# Side-chain replacements in a minibinder against a PIN domain protein

The target is a PIN domain-containing protein from Mucilaginibacter.

Target sequence: MIFDTNILIYLSKYIINPQDIITTNSSISIVTKIEALGFGFKDPEEHSLLSAICNELKIISLSDHIAEETIRLRTKYKIKLPDAIIYATSVVEGLPLLTNNIADFKQLDGKVKLINPFST

Starting binder sequence: QRLRFSNMSPAFRRKFRELERLLRRIESGRLGKAAEEGAMRELREGILELIRMVRQDEETIIYPRIIRRILRESSSLGALRAAFRFFAHVNQ

Co-folded model of the target and the binder:
Amino acid sequence: MIFDTNILIYLSKYIINPQDIITTNSSISIVTKIEALGFGFKDPEEHSLLSAICNELKIISLSDHIAEETIRLRTKYKIKLPDAIIYATSVVEGLPLLTNNIADFKQLDGKVKLINPFST
Amino acid sequence: QRLRFSNMSPAFRRKFRELERLLRRIESGRLGKAAEEGAMRELREGILELIRMVRQDEETIIYPRIIRRILRESSSLGALRAAFRFFAHVNQ
């Protein structure tokens, strides 16, 4: 399962229990790690936790195949680059995408199972 | 499946409460420097002991790795507090 950036933030803020969603098969795009850790944090404890979460997940690099899929999505849909990369990663890996923002991804080509952790 | 504090052994629950009290003592600011350093080492070792007591299927459950990484990367009070709070959150 691939996590979006908001899911990582919710984990670091104790909004979601990691036991419910994090396994050895949990993955993120490298772009998600960059987005999550690339902000200036006021709380070093939150940053330390988020960094530890990101670095224990499987990190999926931006391969040529994912880049081609990202380009395809961006030629057909009005979608921001980070979101396009994350969705394309889910397409190429054949994995569901865990996100609380179903609406932003449901408008795409329907190739990815979208899971909202708050709706179940 | 989800583990809860109530499903843990009495020894686990006693150890958890002991560490909770230890953290509160450190945070009170009433310890001298040497006593604080000793208490922080005890808290670190106690958190690692609690993880060993859980005995999860570590092939599918990775939160112990996350806690171990926090503790490996820093010995600060902030890191100890983050590790303990995360462990507490996971097991509630």

All structures and binding outcomes here are computed predictions, not measurements.

## Trial 1: Glu37Arg

The predicted effect of Glu37Arg is neutral, so the starting design remains the reference, the best design so far on which each trial builds. The replacement reverses a charge on binder helix 2, but neither side chain makes lasting contact with the target.

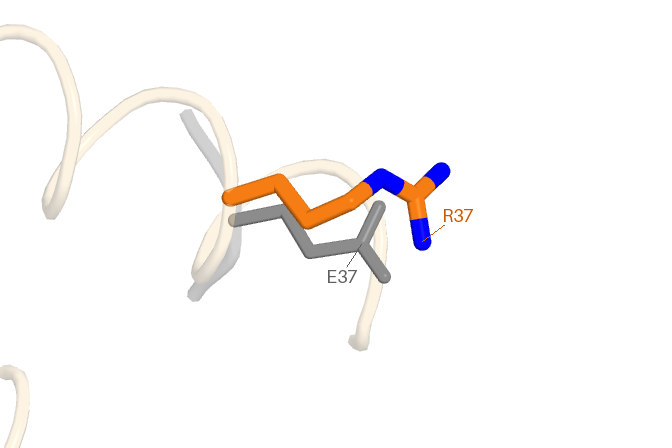
Glu37Arg, with the old side chain gray and the new one orange; target residues, blue in close-ups, are too distant to appear here. Here and below, any dashes link polar atoms that lie close in one sampled model; the description keeps to bonds found in a majority of the models.

## Trial 2: Glu59Asp

Glu59Asp performs about like the reference in silico and is not kept. This binder loop residue hydrogen-bonds to target Thr24 through its backbone, and the bond survives shortening of the acidic side chain.

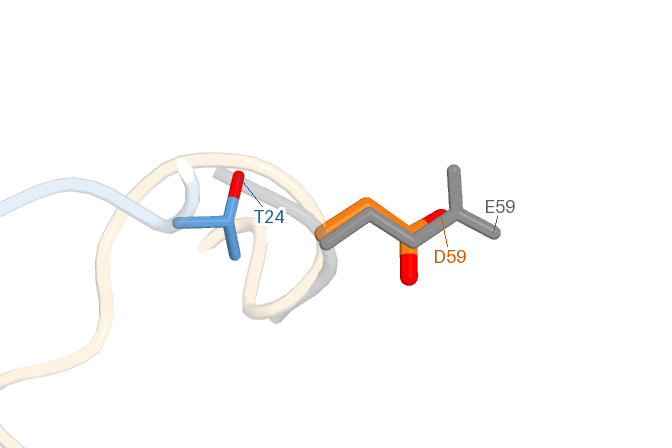
Glu59Asp beside target Thr24.

## Trial 3: Ala82Glu

Ala82Glu, on binder helix 4, leaves predicted stability about the same and is set aside. Alanine only grazes target Tyr14 and Glu45, whereas glutamate hydrogen-bonds to Tyr14 and rests against both residues and Leu49. However, it brings a negative charge near Glu45, and binder His89 loses its bonds to target Ile16 and Asn17. The gains and costs may cancel.

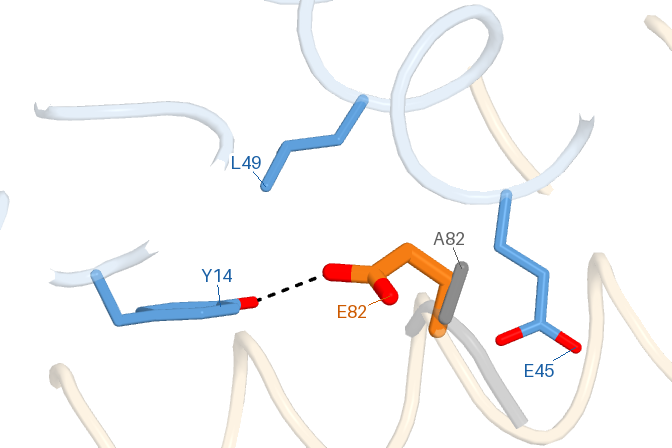
Ala82Glu with target Tyr14, Glu45 and Leu49.

## Trial 4: Ile66Tyr and Gly78Leu

Together, Ile66Tyr and Gly78Leu are predicted to destabilize the complex severely, and both are dropped. In the reference, Ile66 on binder helix 3 nestles against target Ala52, Ile53 and Glu56, while Gly78 on helix 4 just brushes target Glu45. The variant cannot be placed reliably on the target. A bulky, polar ring may not fit where isoleucine sits, but neither replacement is tested alone.

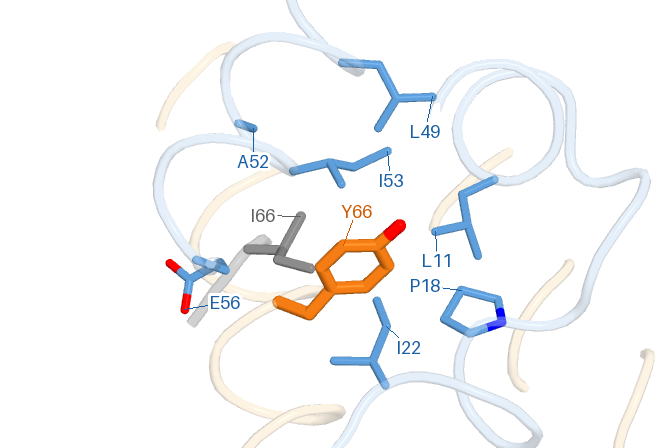
Ile66Tyr amid target residues including Ala52, Ile53 and Glu56.

## Trial 5: Gly78Pro

Gly78Pro outperforms the reference in silico and is carried forward. Where glycine offers almost no surface, the proline ring lies against target Pro44 and Glu45, and binder Ile70 also gains contact with target Ser48. The added packing, perhaps helped by proline's stiffer backbone, plausibly explains the gain.

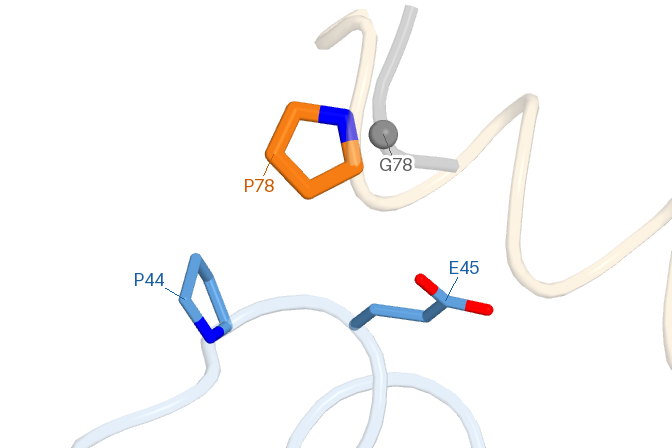
Gly78Pro next to target Pro44 and Glu45.

## Trial 6: Ile70Phe and Val90Ile

The predicted effect of Ile70Phe with Val90Ile is strongly negative, so the reference stands. Before the change, Ile70 on binder helix 3 meets target Ser48, Leu49 and Ala52. Val90 on binder helix 4 touches target Pro18 and Gln19, with backbone hydrogen bonds to Asn17 and Gln19. Both replacements add bulk, but no trustworthy bound arrangement emerges, and this trial alone cannot separate their effects.

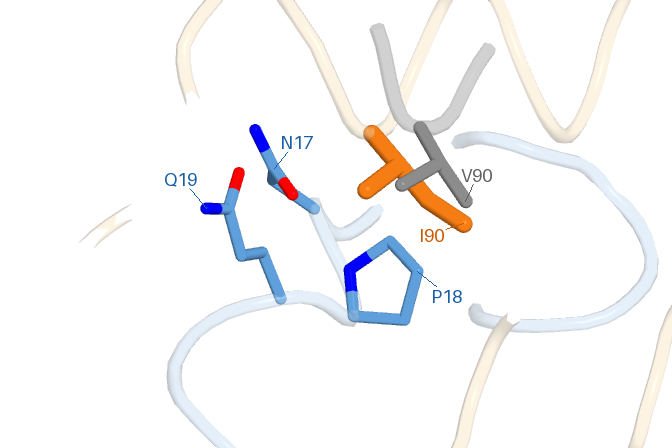
Val90Ile with target Asn17, Pro18 and Gln19.

## Trial 7: Glu59Asp and Ala82Glu

Combining Glu59Asp and Ala82Glu underperforms in silico, and neither is adopted. Binder Asp59 makes backbone hydrogen bonds with target Thr24, and Glu82 again bonds to target Tyr14. Meanwhile, binder Ile66, Ile70 and Pro78 lose contact with target Ala52, Ser48 and Pro44, respectively. Each replacement is neutral alone in the starting design, but together, alongside Pro78, they seem to cost more in packing than they return in hydrogen bonds.

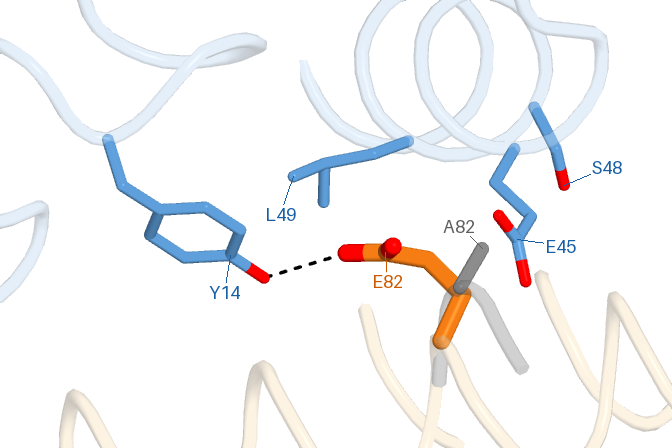
Ala82Glu with target Tyr14, Glu45, Ser48 and Leu49.

## Trial 8: Leu3Thr and His89Asp

Leu3Thr plus His89Asp is predicted to destabilize the complex greatly, and the pair is discarded. Binder loop residue Leu3 touches target Gln19 and bonds to it through its own backbone. His89, on binder helix 4, lies against target Tyr14 and Asn17 and hydrogen-bonds to Asn17 and the Ile16 backbone. Neither new residue holds a contact, and the salt bridge from binder Arg2 to target Asp20 disappears. Aspartate may be a poor substitute for a ring that both packs and bonds, though either replacement could contribute.

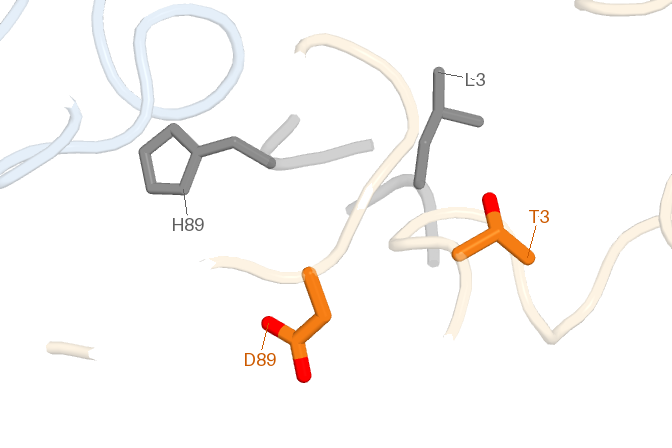
His89Asp and Leu3Thr, with the old binder overlaid on the new pose and no target residue near enough to draw.

## Trial 9: Leu3Val

Leu3Val makes no appreciable predicted difference and is not retained. The shorter side chain gives up leucine's packing against target Gln19 but keeps the backbone hydrogen bond, suggesting that this packing matters little.

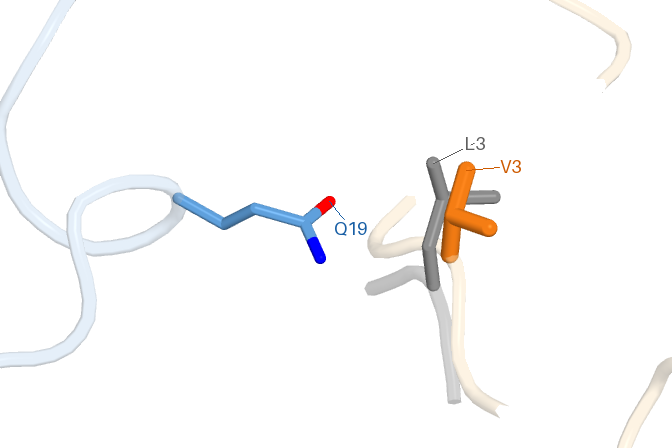
Leu3Val beside target Gln19.

## Trial 10: Leu3Tyr

With Leu3Tyr, the binder roughly matches the reference in silico, so leucine stays. Tyrosine loses both the packing and the hydrogen bond to target Gln19. Since these appear dispensable, His89Asp becomes the likelier cause of the loss in trial 8.

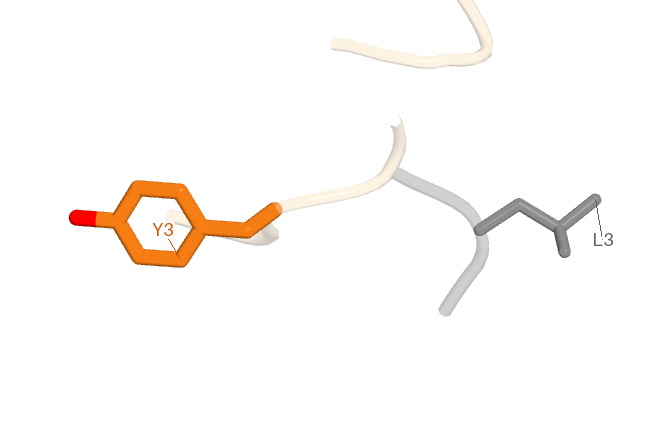
Leu3Tyr, with the old binder overlaid on the new pose and no target residue within drawing range.

## Trial 11: Arg81Gln

The predicted effect of Arg81Gln, on binder helix 4, is negligible, and the reference is unchanged. Arginine both leans on target Glu45 and forms a salt bridge with it, while glutamate keeps only the packing. The charge pair apparently adds little, as is common where water competes for surface charges.

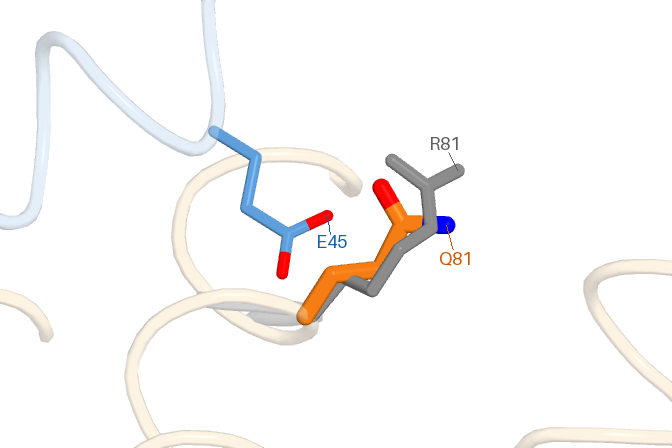
Arg81Gln beside target Glu45.

## Trial 12: Val90Ile

On its own, Val90Ile is predicted to stabilize the complex, and it joins Pro78 in the reference. The local contacts do not explain why: isoleucine only skims target Gln19, losing valine's packing and backbone bonds. Elsewhere, binder Tyr63 and Phe86 gain hydrogen bonds to target Ile22 and Tyr14, respectively, while binder Arg2, Leu3 and His89 lose polar contacts. The result points to Ile70Phe as the probable problem in trial 6.

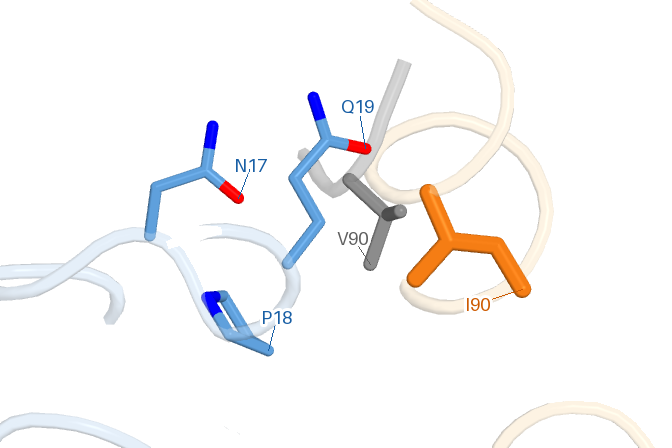
Val90Ile near target Asn17, Pro18 and Gln19.

## Trial 13: Glu20Arg

Glu20Arg comes out about level with the reference in silico and is left behind. Neither residue at this position on binder helix 1 engages the target steadily. Contacts with target Gln19 and Asp20 reappear elsewhere, without a clear predicted benefit.

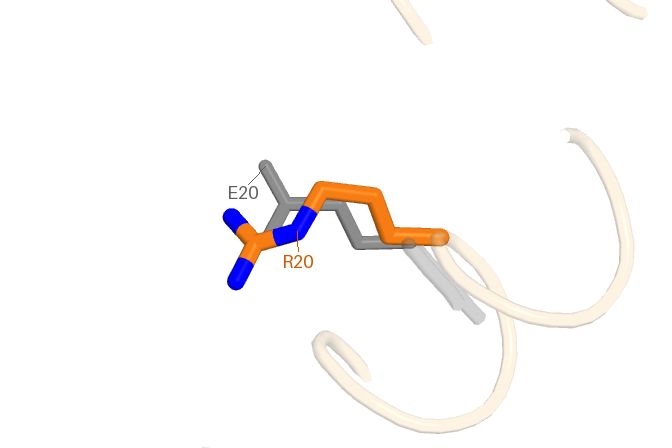
Glu20Arg, with no target residue close enough to show.

## Trial 14: Arg81Lys and Ile90Asn

Arg81Lys with Ile90Asn has a negative predicted effect, so neither is kept. Lysine still touches target Glu45 but lacks the salt bridge. Asparagine engages target Gln19 more than isoleucine does, through packing and a backbone hydrogen bond. Because losing that salt bridge is tolerated in trial 11, suspicion falls on the polar side chain at binder position 90, although it is not isolated.

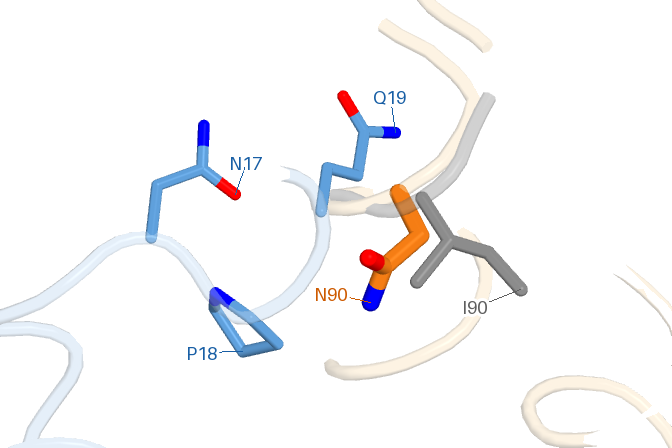
Ile90Asn with target Asn17, Pro18 and Gln19.

## Trial 15: Glu59Gln and Phe86His

The variant carrying Glu59Gln and Phe86His underperforms by a wide margin in silico and is rejected. Binder position 59 has only glancing contact before and after. Phe86, on binder helix 4, spans target Tyr14, Pro18 and Leu49, whereas histidine hydrogen-bonds to Tyr14 and packs only against Pro18. The smaller, more polar ring probably covers this hydrophobic patch poorly, though a contribution from Glu59Gln cannot be excluded.

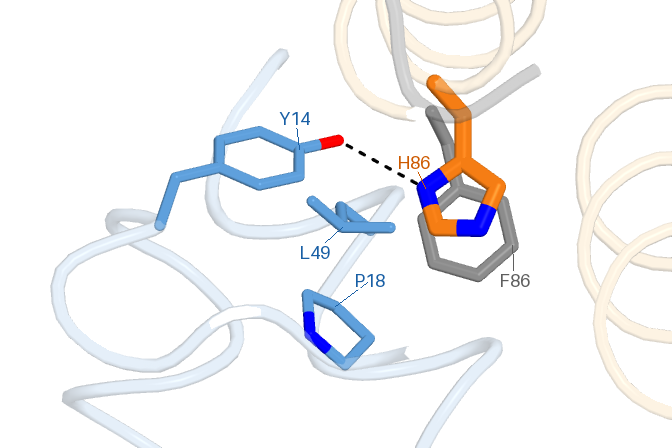
Phe86His with target Tyr14, Pro18 and Leu49.

## Trial 16: Asp57Thr and Asn91Leu

For Asp57Thr with Asn91Leu, the predicted effect is positive, and both enter the reference. Binder loop position 57 has no stable target contact in either form. On helix 4, Asn91 just reaches target Gln19, and leucine makes no lasting contact. Elsewhere, binder Arg2 packs against target Gln19 and regains its salt bridge to Asp20, and binder Leu3 bonds to Gln19 again, while the hydrogen bonds gained in trial 12 disappear. The benefit may be indirect and cannot be assigned to either replacement.

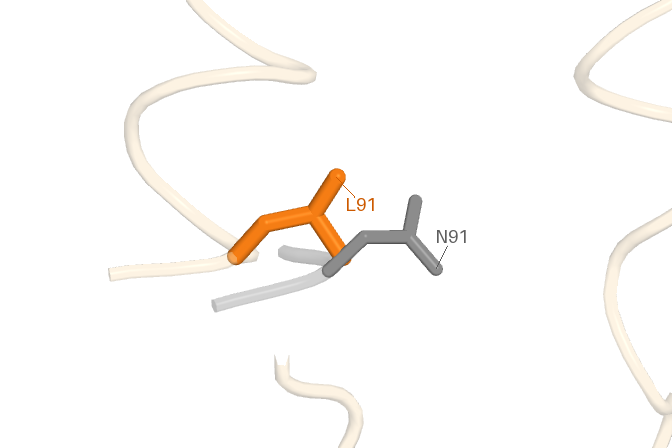
Asn91Leu, with no target residue near enough to appear.

## The final design

The best design carries Asp57Thr, Gly78Pro, Val90Ile and Asn91Leu, and it far outperforms the starting binder in silico.

Final binder sequence: QRLRFSNMSPAFRRKFRELERLLRRIESGRLGKAAEEGAMRELREGILELIRMVRQTEETIIYPRIIRRILRESSSLPALRAAFRFFAHILQ

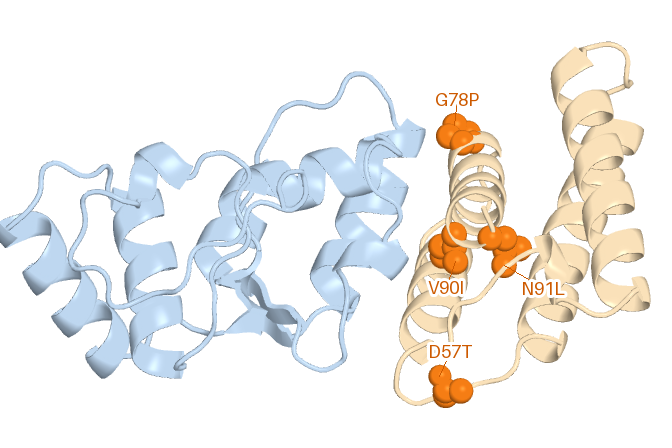
The final complex, with the target pale blue, the binder pale orange and side chains that differ from the start as orange spheres.

## What this target wants from a binder

The predictions favor a largely hydrophobic face built from binder helices 3 and 4. On helix 3, Ile62, Ile66 and Ile70 cover target Ile22, Leu49, Ala52 and Ile53, while binder Arg69 pairs with target Glu56. On helix 4, the favored residues are proline at 78 against target Pro44 and Glu45, phenylalanine at 86 over Pro18 and Leu49, histidine at 89 beside Tyr14 and Asn17, and isoleucine at 90 next to Pro18.

Binder positions 3, 20, 37, 59 and 81 tolerate the single replacements tried, and glutamate at 82 adds contacts without a predicted gain. The predictions argue against aromatic rings at 66 or 70, histidine at 86, aspartate at 89 and asparagine at 90, although each of these warnings is inferred from paired replacements.